# Reading the interface between a minibinder and ComFB

A lone tryptophan, the only one in the target sequence, sat in a loop at one edge of the binding site. The target was the late competence development protein ComFB from Thiomicrospira, or possibly one domain of it, and the binder was a 94-residue minibinder. All structures and binding effects described here were inferred by computation, not observed in experiments.

Target sequence: MAFDAIQNYYEKLVFDEIVQHYWTHELSEDELEDIACIALNTMSPRYIRHHVDLCFFMSQEERNRMVDEVKIAVAFAYKKVFS

Starting binder sequence: SALLRAYYRYQLRQFKRNVVDALRRFAARGLADRVRVRLPIYENENGIVDFDAQLQIGDRIIRLDSIDPSERSKWRIIHPGPEMTVAEALAVLQ

Predicted complex (target, then binder):
């Protein structure tokens, strides 16, 4: 139904950040899920239906801000899981 | 590793979903003949792979990647992919 088409774009960015920058930390699936959940709950979601619309209309400045928010949120979440 | 396998399953699923959605929308609007598609594969300095799509529409290229702009220089194309029509790209992604 319609909800299958809706995605929070930050889910992709969080997963990318964890894998691309925390790869060497040897995270388990459970640790990844805990970190992702905590990180996502610190941000306002960005719900979309069509990824291409973001790519077409989103400015580089807005993209930079989203990525920076994700880096901060994931770093916070990592410390919370491993403290 | 289990983490990378989960990541690549997720990445491939999202990649196919997002590209197919974009191509079908251009086709539905009668714009398929104006679109050319490449599906390059990138690798970063740590050996992490990412799948991308580049849609050329006239003079504009729309990139369907989420590569951090500040880190784009850390990613290189390892497979540039052929230029395709919308129909050819849809056939590859099925």
């Amino acid at each position: 139904m319609a909800f299958d088409a809706i995605q929070n774009y930050y889910e992709k960015l969080v997963f990318d950040e964890i894998v691309q920058h925390y790869w060497t930390h040897e995270l388990s699936e459970d640790e990844l899920e805990d970190i992702a959940c905590i990180a996502l709950n610190t941000m306002s979601p960005r719900y979309i239906r069509h990824h291409v619309d973001l790519c077409f209309f989103m400015s580089q400045e807005e993209r930079n801000r989203m990525v920076d928010e994700v880096k901060i949120a994931v770093a916070f979440a990592y410390k919370k899981v491993f403290s | 590793s289990a983490l990378l396998r989960a990541y690549y399953r997720y990445q491939l699923r999202q990649f196919k979903r997002n590209v197919v959605d974009a191509l079908r929308r251009f086709a539905a609007r009668g714009l398929a003949d104006r679109v050319r598609v490449r599906l390059p594969i990138y690798e970063n300095e740590n050996g992490i792979v990412d799948f991308d799509a580049q849609l050329q529409i006239g003079d504009r290229i729309i990139r369907l990647d989420s590569i951090d702009p500040s880190e784009r220089s850390k990613w290189r194309i390892i497979h540039p992919g052929p230029e395709m029509t919308v129909a050819e790209a849809l056939a590859v992604l099925q």

The binder's first helix ran from that tryptophan, W23, past the target's helical face of V19, D16, F15 and K12, and on to its H50 and D53. The binder's third strand covered target V52, C55 and F56, while its second helix reached target R63 and K71. Each trial made substitutions in the running best, initially this starting design.

## Along the first helix

Trial 1, L4W+D21Q+R25T, produced a large predicted loss. These positions spanned the first helix: binder L4 had rested against target W23, D21 had hydrogen-bonded to target H50, and R25 had lain against that histidine while forming a salt bridge with target D53. The variant could not be placed reliably. Threonine was probably unable to replace arginine's reach and charge, but the three effects could not be separated.

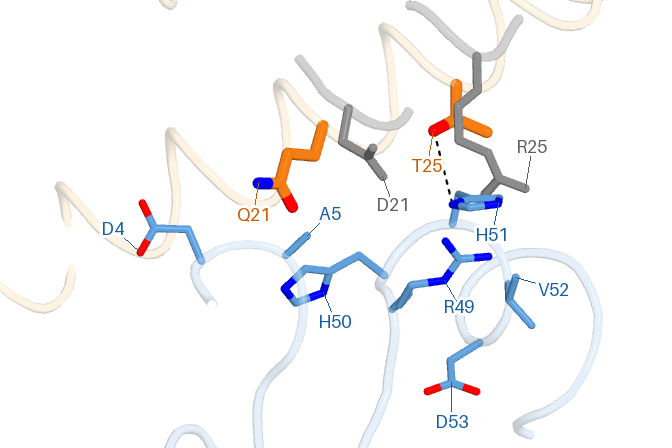
D21Q and R25T near target H50, V52 and D53, with old side chains in gray, new ones in orange and target residues in blue. Each close-up shows one of several predicted models, with close polar atoms joined by dashes; the text goes by what most predictions agree on, which may be fewer bonds.

In trial 2, L4F underperformed in silico. Phenylalanine lay against target W23 as leucine had, and binder Y7 lost its hydrogen bond to target Q20. Pairing two aromatic rings is not automatically an improvement, since their geometry matters, although these small contact changes did not clearly explain the loss.

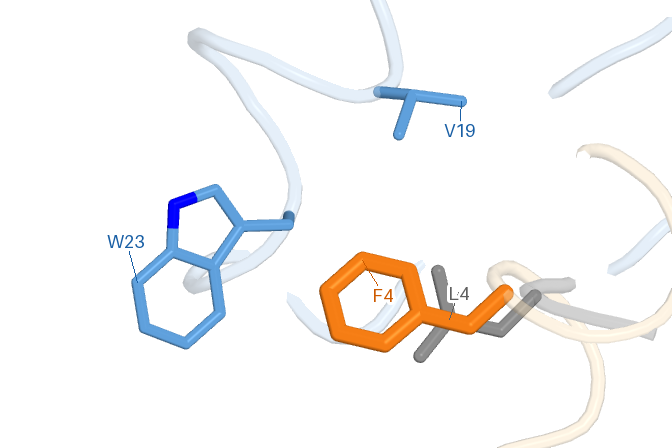
L4F beside target V19 and W23.

Trial 3 combined L3Y+Y7V+Y10Q and was predicted to diminish binding greatly. Binder L3 had nestled against target V19 and L32. Binder Y7 had covered target F15, D16 and V19 and hydrogen-bonded to D16 and Q20, while binder Y10 had lain over target K12 and F15. No dependable complex emerged. Tyrosine offers both a broad ring and a hydroxyl, so removing two while enlarging the leucine plausibly spoiled the fit to this partly oily, partly polar face.

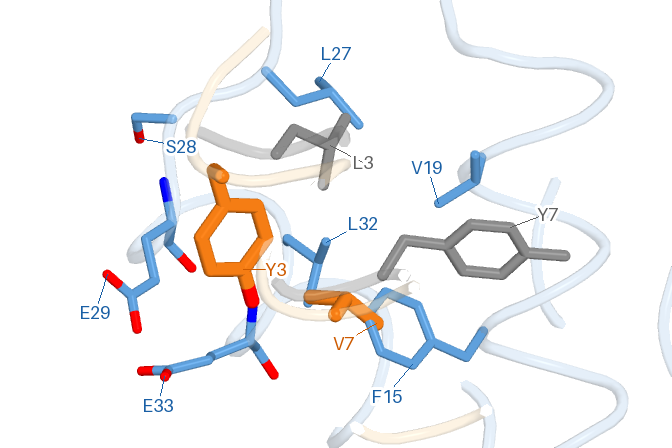
L3Y and Y7V, overlaid on the earlier design's pose, near target F15, V19 and L32.

Q11R, the sole substitution of trial 4, was expected to reduce affinity. Binder Q11 had made no lasting contact, yet arginine there left the binding arrangement uncertain. The position lay near target K12 and D16, and a long, positive side chain may have been unwelcome beside the lysine.

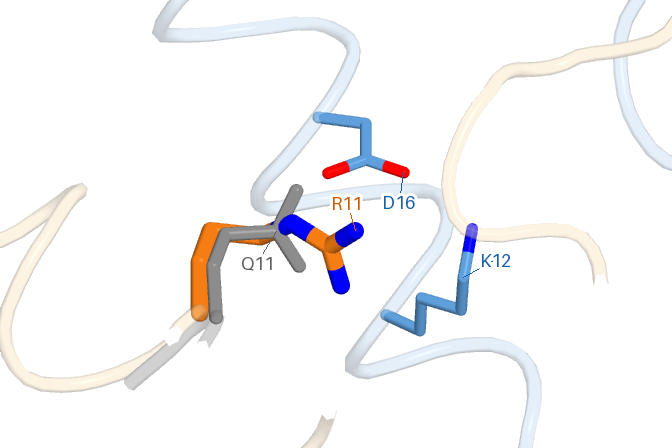
Q11R near target K12 and D16.

With Q11D+Q14R+R17K, trial 5 left predicted binding about the same and was not kept. Binder D11 formed a salt bridge with target K12 but sat near the similarly charged D16. Binder R14, replacing a glutamine that grazed target Q7, brought its positive charge against K12. Binder K17 hydrogen-bonded to the target backbone at D4 only, where arginine had also reached A5. New attractions and repulsions may have cancelled.

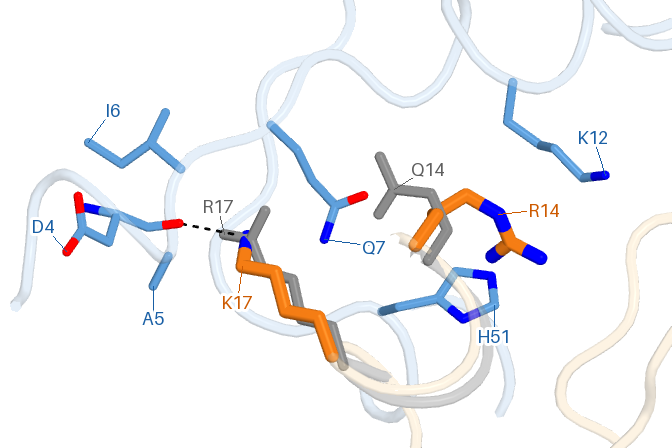
R17K and Q14R with target D4, A5, Q7 and K12.

## The histidine patch and the rim of the site

Trial 6, R17A+R60G+E71R, underperformed by a wide margin in silico. Binder R17 and the third strand's R60 had hydrogen-bonded to the target backbone, with R60 also leaning on target F56. In the second helix, binder E71 had paired with target K71. The variant had no trustworthy placement, and truncating two side chains while reversing a charge offered several possible causes, none isolated.

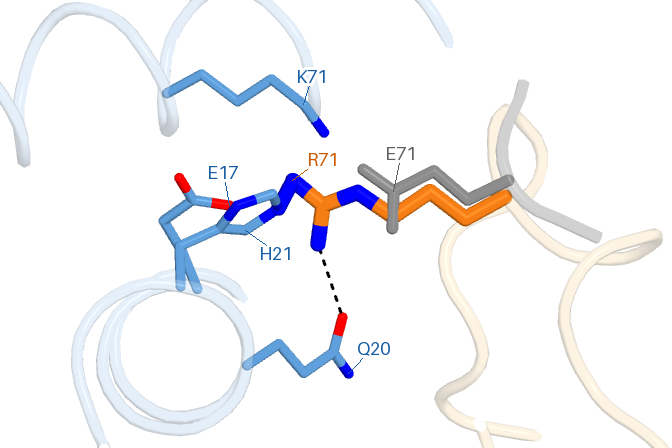
E71R among target E17, Q20, H21 and K71.

For L4R+D21N+W75Y in trial 7, the result was a large predicted loss. The original binder residues had touched target W23, H50 and Q20, respectively, and the modelling could not establish where their replacements went. Asparagine keeps aspartate's shape without its charge, which might have weakened the hydrogen bond to H50, but the other substitutions could equally have been responsible.

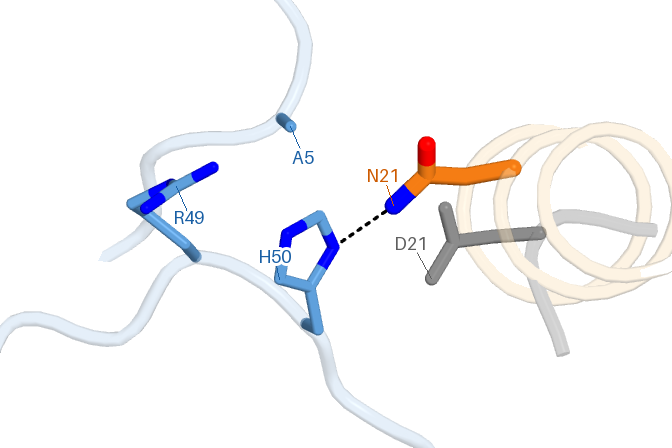
D21N near target A5, R49 and H50.

Trial 8 made R25K alone, which was predicted to diminish binding. Arginine had engaged both target H50 and D53, whereas the lysine variant gave no convincing complex. Because the positive charge was preserved, charge alone appeared insufficient. Arginine's flat guanidinium group can lie against a ring while donating hydrogen bonds to a carboxylate, a double role that lysine fills poorly.

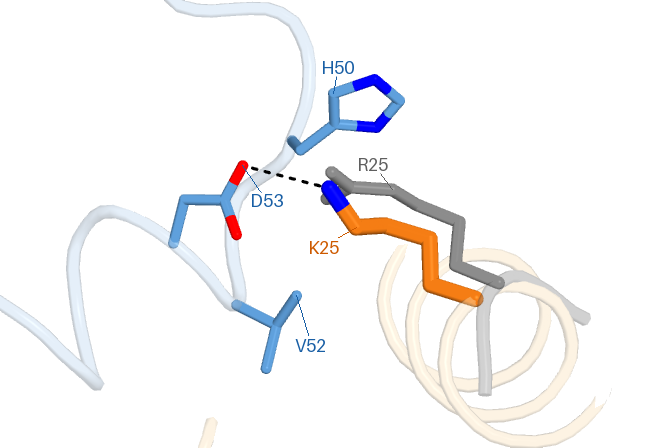
R25K beside target H50, V52 and D53.

In trial 9, L4E+W75Y+V86H roughly matched the running best in silico and was set aside. Binder E4 still lay against target W23, Y75 only brushed the target Q20 that tryptophan had covered, and position 86 in the third helix stayed clear of the target. Binder Y7 lost contact with target D16 and Q20, while binder R9 gained a salt bridge to target E29, perhaps in compensation. Position 4 apparently did not require a hydrophobic residue in this combination.

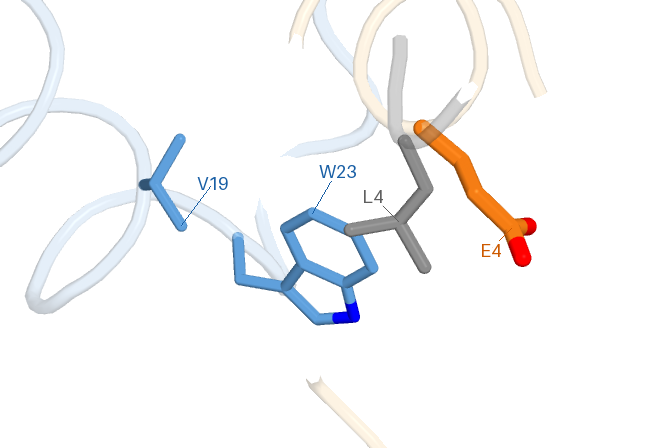
L4E next to target V19 and W23.

Trial 10 introduced D65E and was expected to reduce affinity. Binder D65, on the third strand, had only skimmed target R63, and with glutamate the binder's position became uncertain. The contacts did not explain why one extra methylene group mattered.

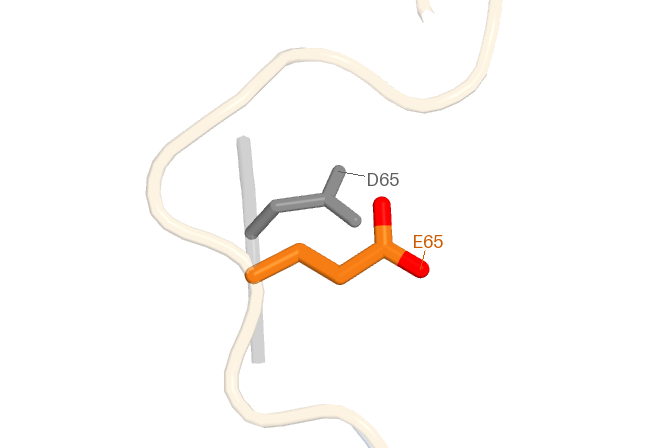
D65E, with no target residue near enough to be drawn.

D21N+A22Q+R60I, in trial 11, was predicted to diminish binding sharply. Binder D21 had hydrogen-bonded to target H50, A22 had fitted against target V52, and R60 had held target F56 by both ring and backbone. No reliable arrangement was found. Glutamine may have been too large for alanine's space, and isoleucine has no side-chain hydrogen-bond donor. D21N had now appeared in two large predicted losses, but never alone.

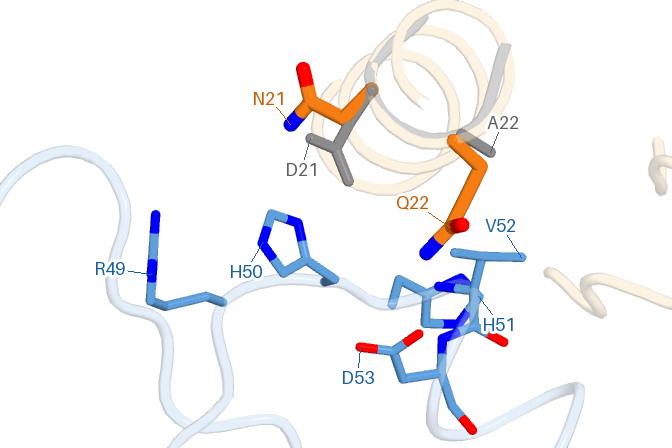
D21N and A22Q, superimposed on the earlier design's pose, near target H50, H51 and V52.

## Around target Q7, K12 and H51

Trial 12, Q14N+P40S+V86H, outperformed the starting design in silico, and all three substitutions entered the running best. In the first helix, binder N14 lightly touched target Q7 and K12, where glutamine had grazed only Q7. Binder positions 40, on the first strand, and 86 had no persistent target contact before or after. Binder R25 gained a hydrogen bond to target H50, while contacts with target A5 and C55 were lost. The benefit may have been indirect and could not be assigned to one substitution.

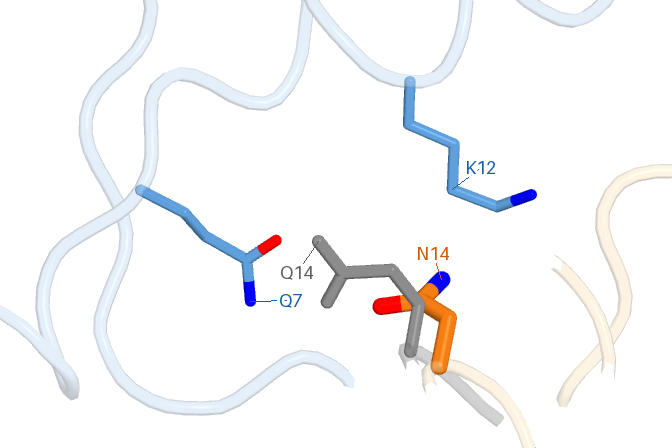
Q14N near target Q7 and K12.

In trial 13, Q11N+W75L+R76P was predicted to boost binding and was carried forward. Binder Q11 had only brushed target D16, but N11 hydrogen-bonded to target K12, which also gained a salt bridge from binder D50. In a binder loop, L75 made less contact with target Q20 than tryptophan had, and position 76 remained off the interface. Hydrogen bonds also appeared from binder N18 to target Q7 and from the binder's D65 backbone to target H51, while binder Y7 lost its bond to Q20. Asparagine plausibly suited the site by accepting a hydrogen bond from K12 without repelling D16, though the loop substitutions may have contributed.

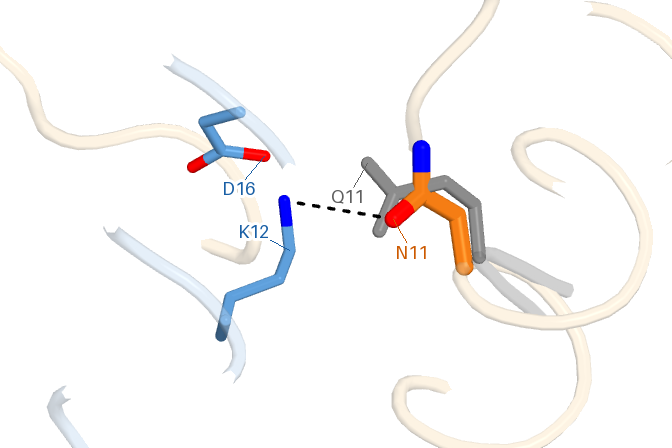
Q11N beside target K12 and D16.

Trial 14 tested R17Y+N18Q+R25Y, which underperformed the running best in silico. Binder R17 and N18 had both hydrogen-bonded to target Q7; now Y17 rested on target A5 and Q18 bonded to target H51. Binder Y25 covered target H50 and V52 but lacked arginine's hydrogen bond to H50 and salt bridge to D53. The new contacts apparently did not repay the polar interactions given up.

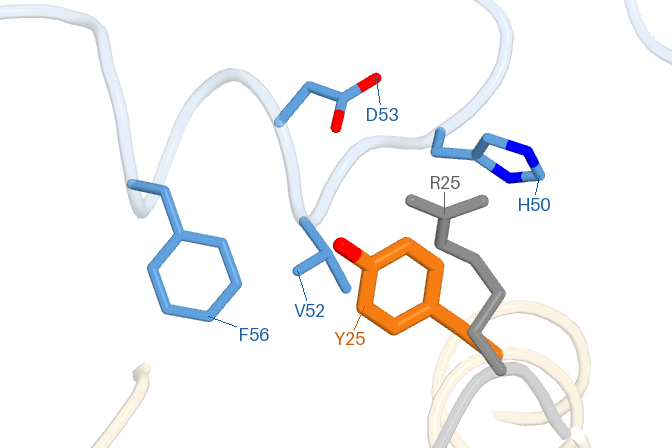
R25Y with target H50, V52, D53 and F56.

## The charged helical face and the strands around it

A predicted loss followed trial 15's substitutions.

Trial 15, D50R+L64I+S70M, was expected to reduce affinity. On the second strand, binder D50 had paired with target K12 while sitting near the negative D16. Arginine reversed this, pairing with D16 while sitting near the positive K12. Binder I64 kept leucine's contact with target V52 but lost C55, and M70 gave up serine's faint touch on target N64. The charge swap seemed only to exchange one repulsion for another, and its share of the loss was unknown.

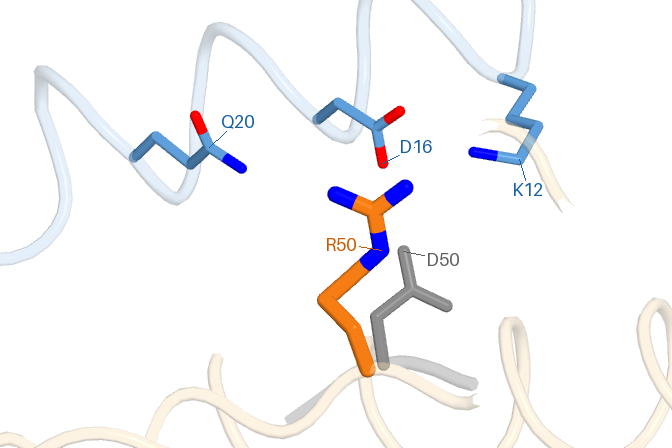
D50R near target K12, D16 and Q20.

A6V+R17K+E71R made little predicted difference in trial 16 and was not retained. Binder V6 sat more fully against target F15 than alanine had, but K17 lost arginine's hydrogen bond to target Q7. Binder R71 formed a salt bridge with target D16, replacing glutamate's bridge to target K71. Finding a new partner may have made this charge reversal tolerable.

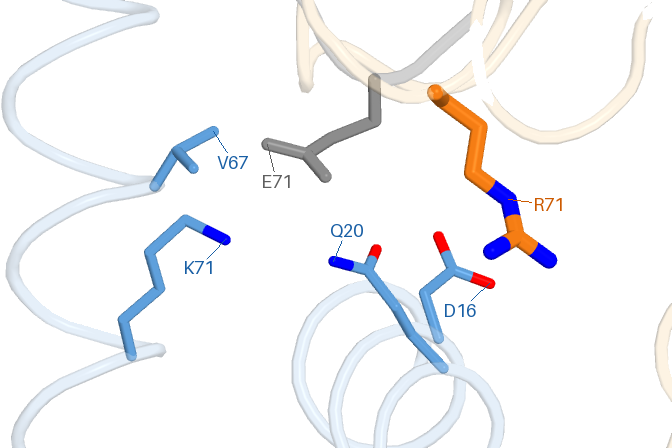
E71R among target D16, Q20, V67 and K71.

Trial 17 made the single substitution Y42I, which was expected to enhance affinity and joined the running best. Neither residue at this first-strand position held a contact with the target. Elsewhere, binder R17 settled against target Q7 and binder P69 against target R63, while the binder's D65 backbone lost its bond to target H51. Isoleucine favors strands and might have adjusted the binder's own packing, but no direct contact explained the gain.

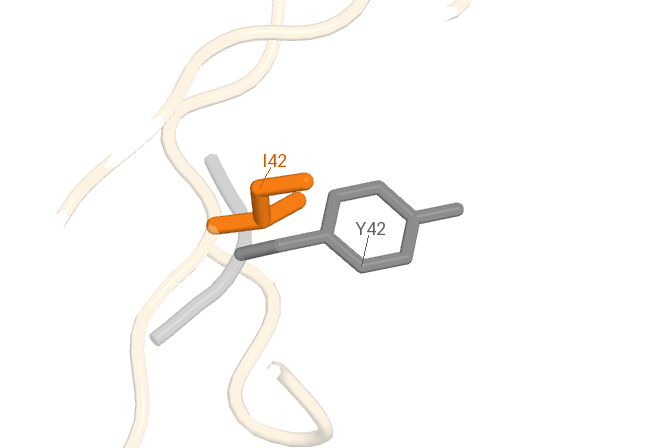
Y42I, with no target residue close enough to appear.

In trial 18, N11H brought a large predicted loss. Histidine hydrogen-bonded to target D16, whereas asparagine had bonded to target K12. The salt bridge from binder D50 to K12 also disappeared, as did binder R17's packing and N18's hydrogen bond at target Q7. Fresh contacts from binder Y7, Y10 and I62 did not compensate. The bulkier ring probably disturbed a connected polar network around K12 and Q7.

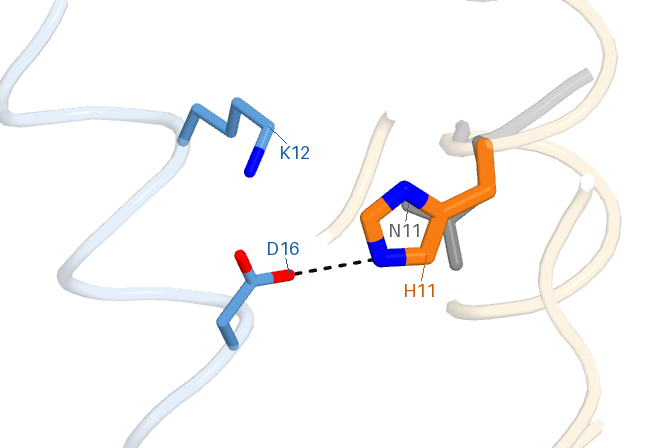
N11H beside target K12 and D16.

## The whole interface

The best design was that of trial 17, which far outperformed the start in silico. It carried Q11N+Q14N+P40S+Y42I+W75L+R76P+V86H, and its interface was predicted with confidence.

Final binder sequence: SALLRAYYRYNLRNFKRNVVDALRRFAARGLADRVRVRLSIIENENGIVDFDAQLQIGDRIIRLDSIDPSERSKLPIIHPGPEMTHAEALAVLQ

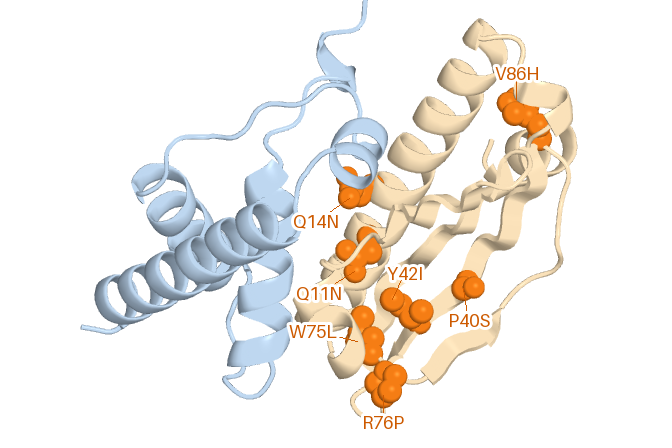
The final complex, with the target in pale blue, the binder in pale orange and side chains that differ from the start as orange spheres.

The predictions favored a binder whose first helix matched the target's changing chemistry along its length. At one end, aliphatic binder L3, joined by I48 from the second strand, met target V19 and W23, while the rings of binder Y7 and Y10 covered target F15. In the middle, they favored a short, neutral hydrogen-bond acceptor at binder position 11 and an acid at 50, both facing target K12, with binder R17 and N18 bonding to target Q7.

At the far end, the favored design kept binder D21 against target H50, a small A22 against target V52, and an arginine at 25 to engage both H50 and D53. Binder R60 and the hydrophobic I62 and L64 covered the patch around target C55 and F56, and acidic binder D68 and E71 complemented target R63 and K71. Many of these roles were inferred from contacts and grouped substitutions. Away from the target, isoleucine was preferred to tyrosine at binder position 42.

The clearest things to avoid came from single substitutions: the predictions disfavored phenylalanine at binder position 4, arginine or histidine at 11, lysine at 25 and glutamate at 65. With less certainty, they also argued against stripping the tyrosines from positions 7 and 10 or trading away the charged partners of target H50 and D53.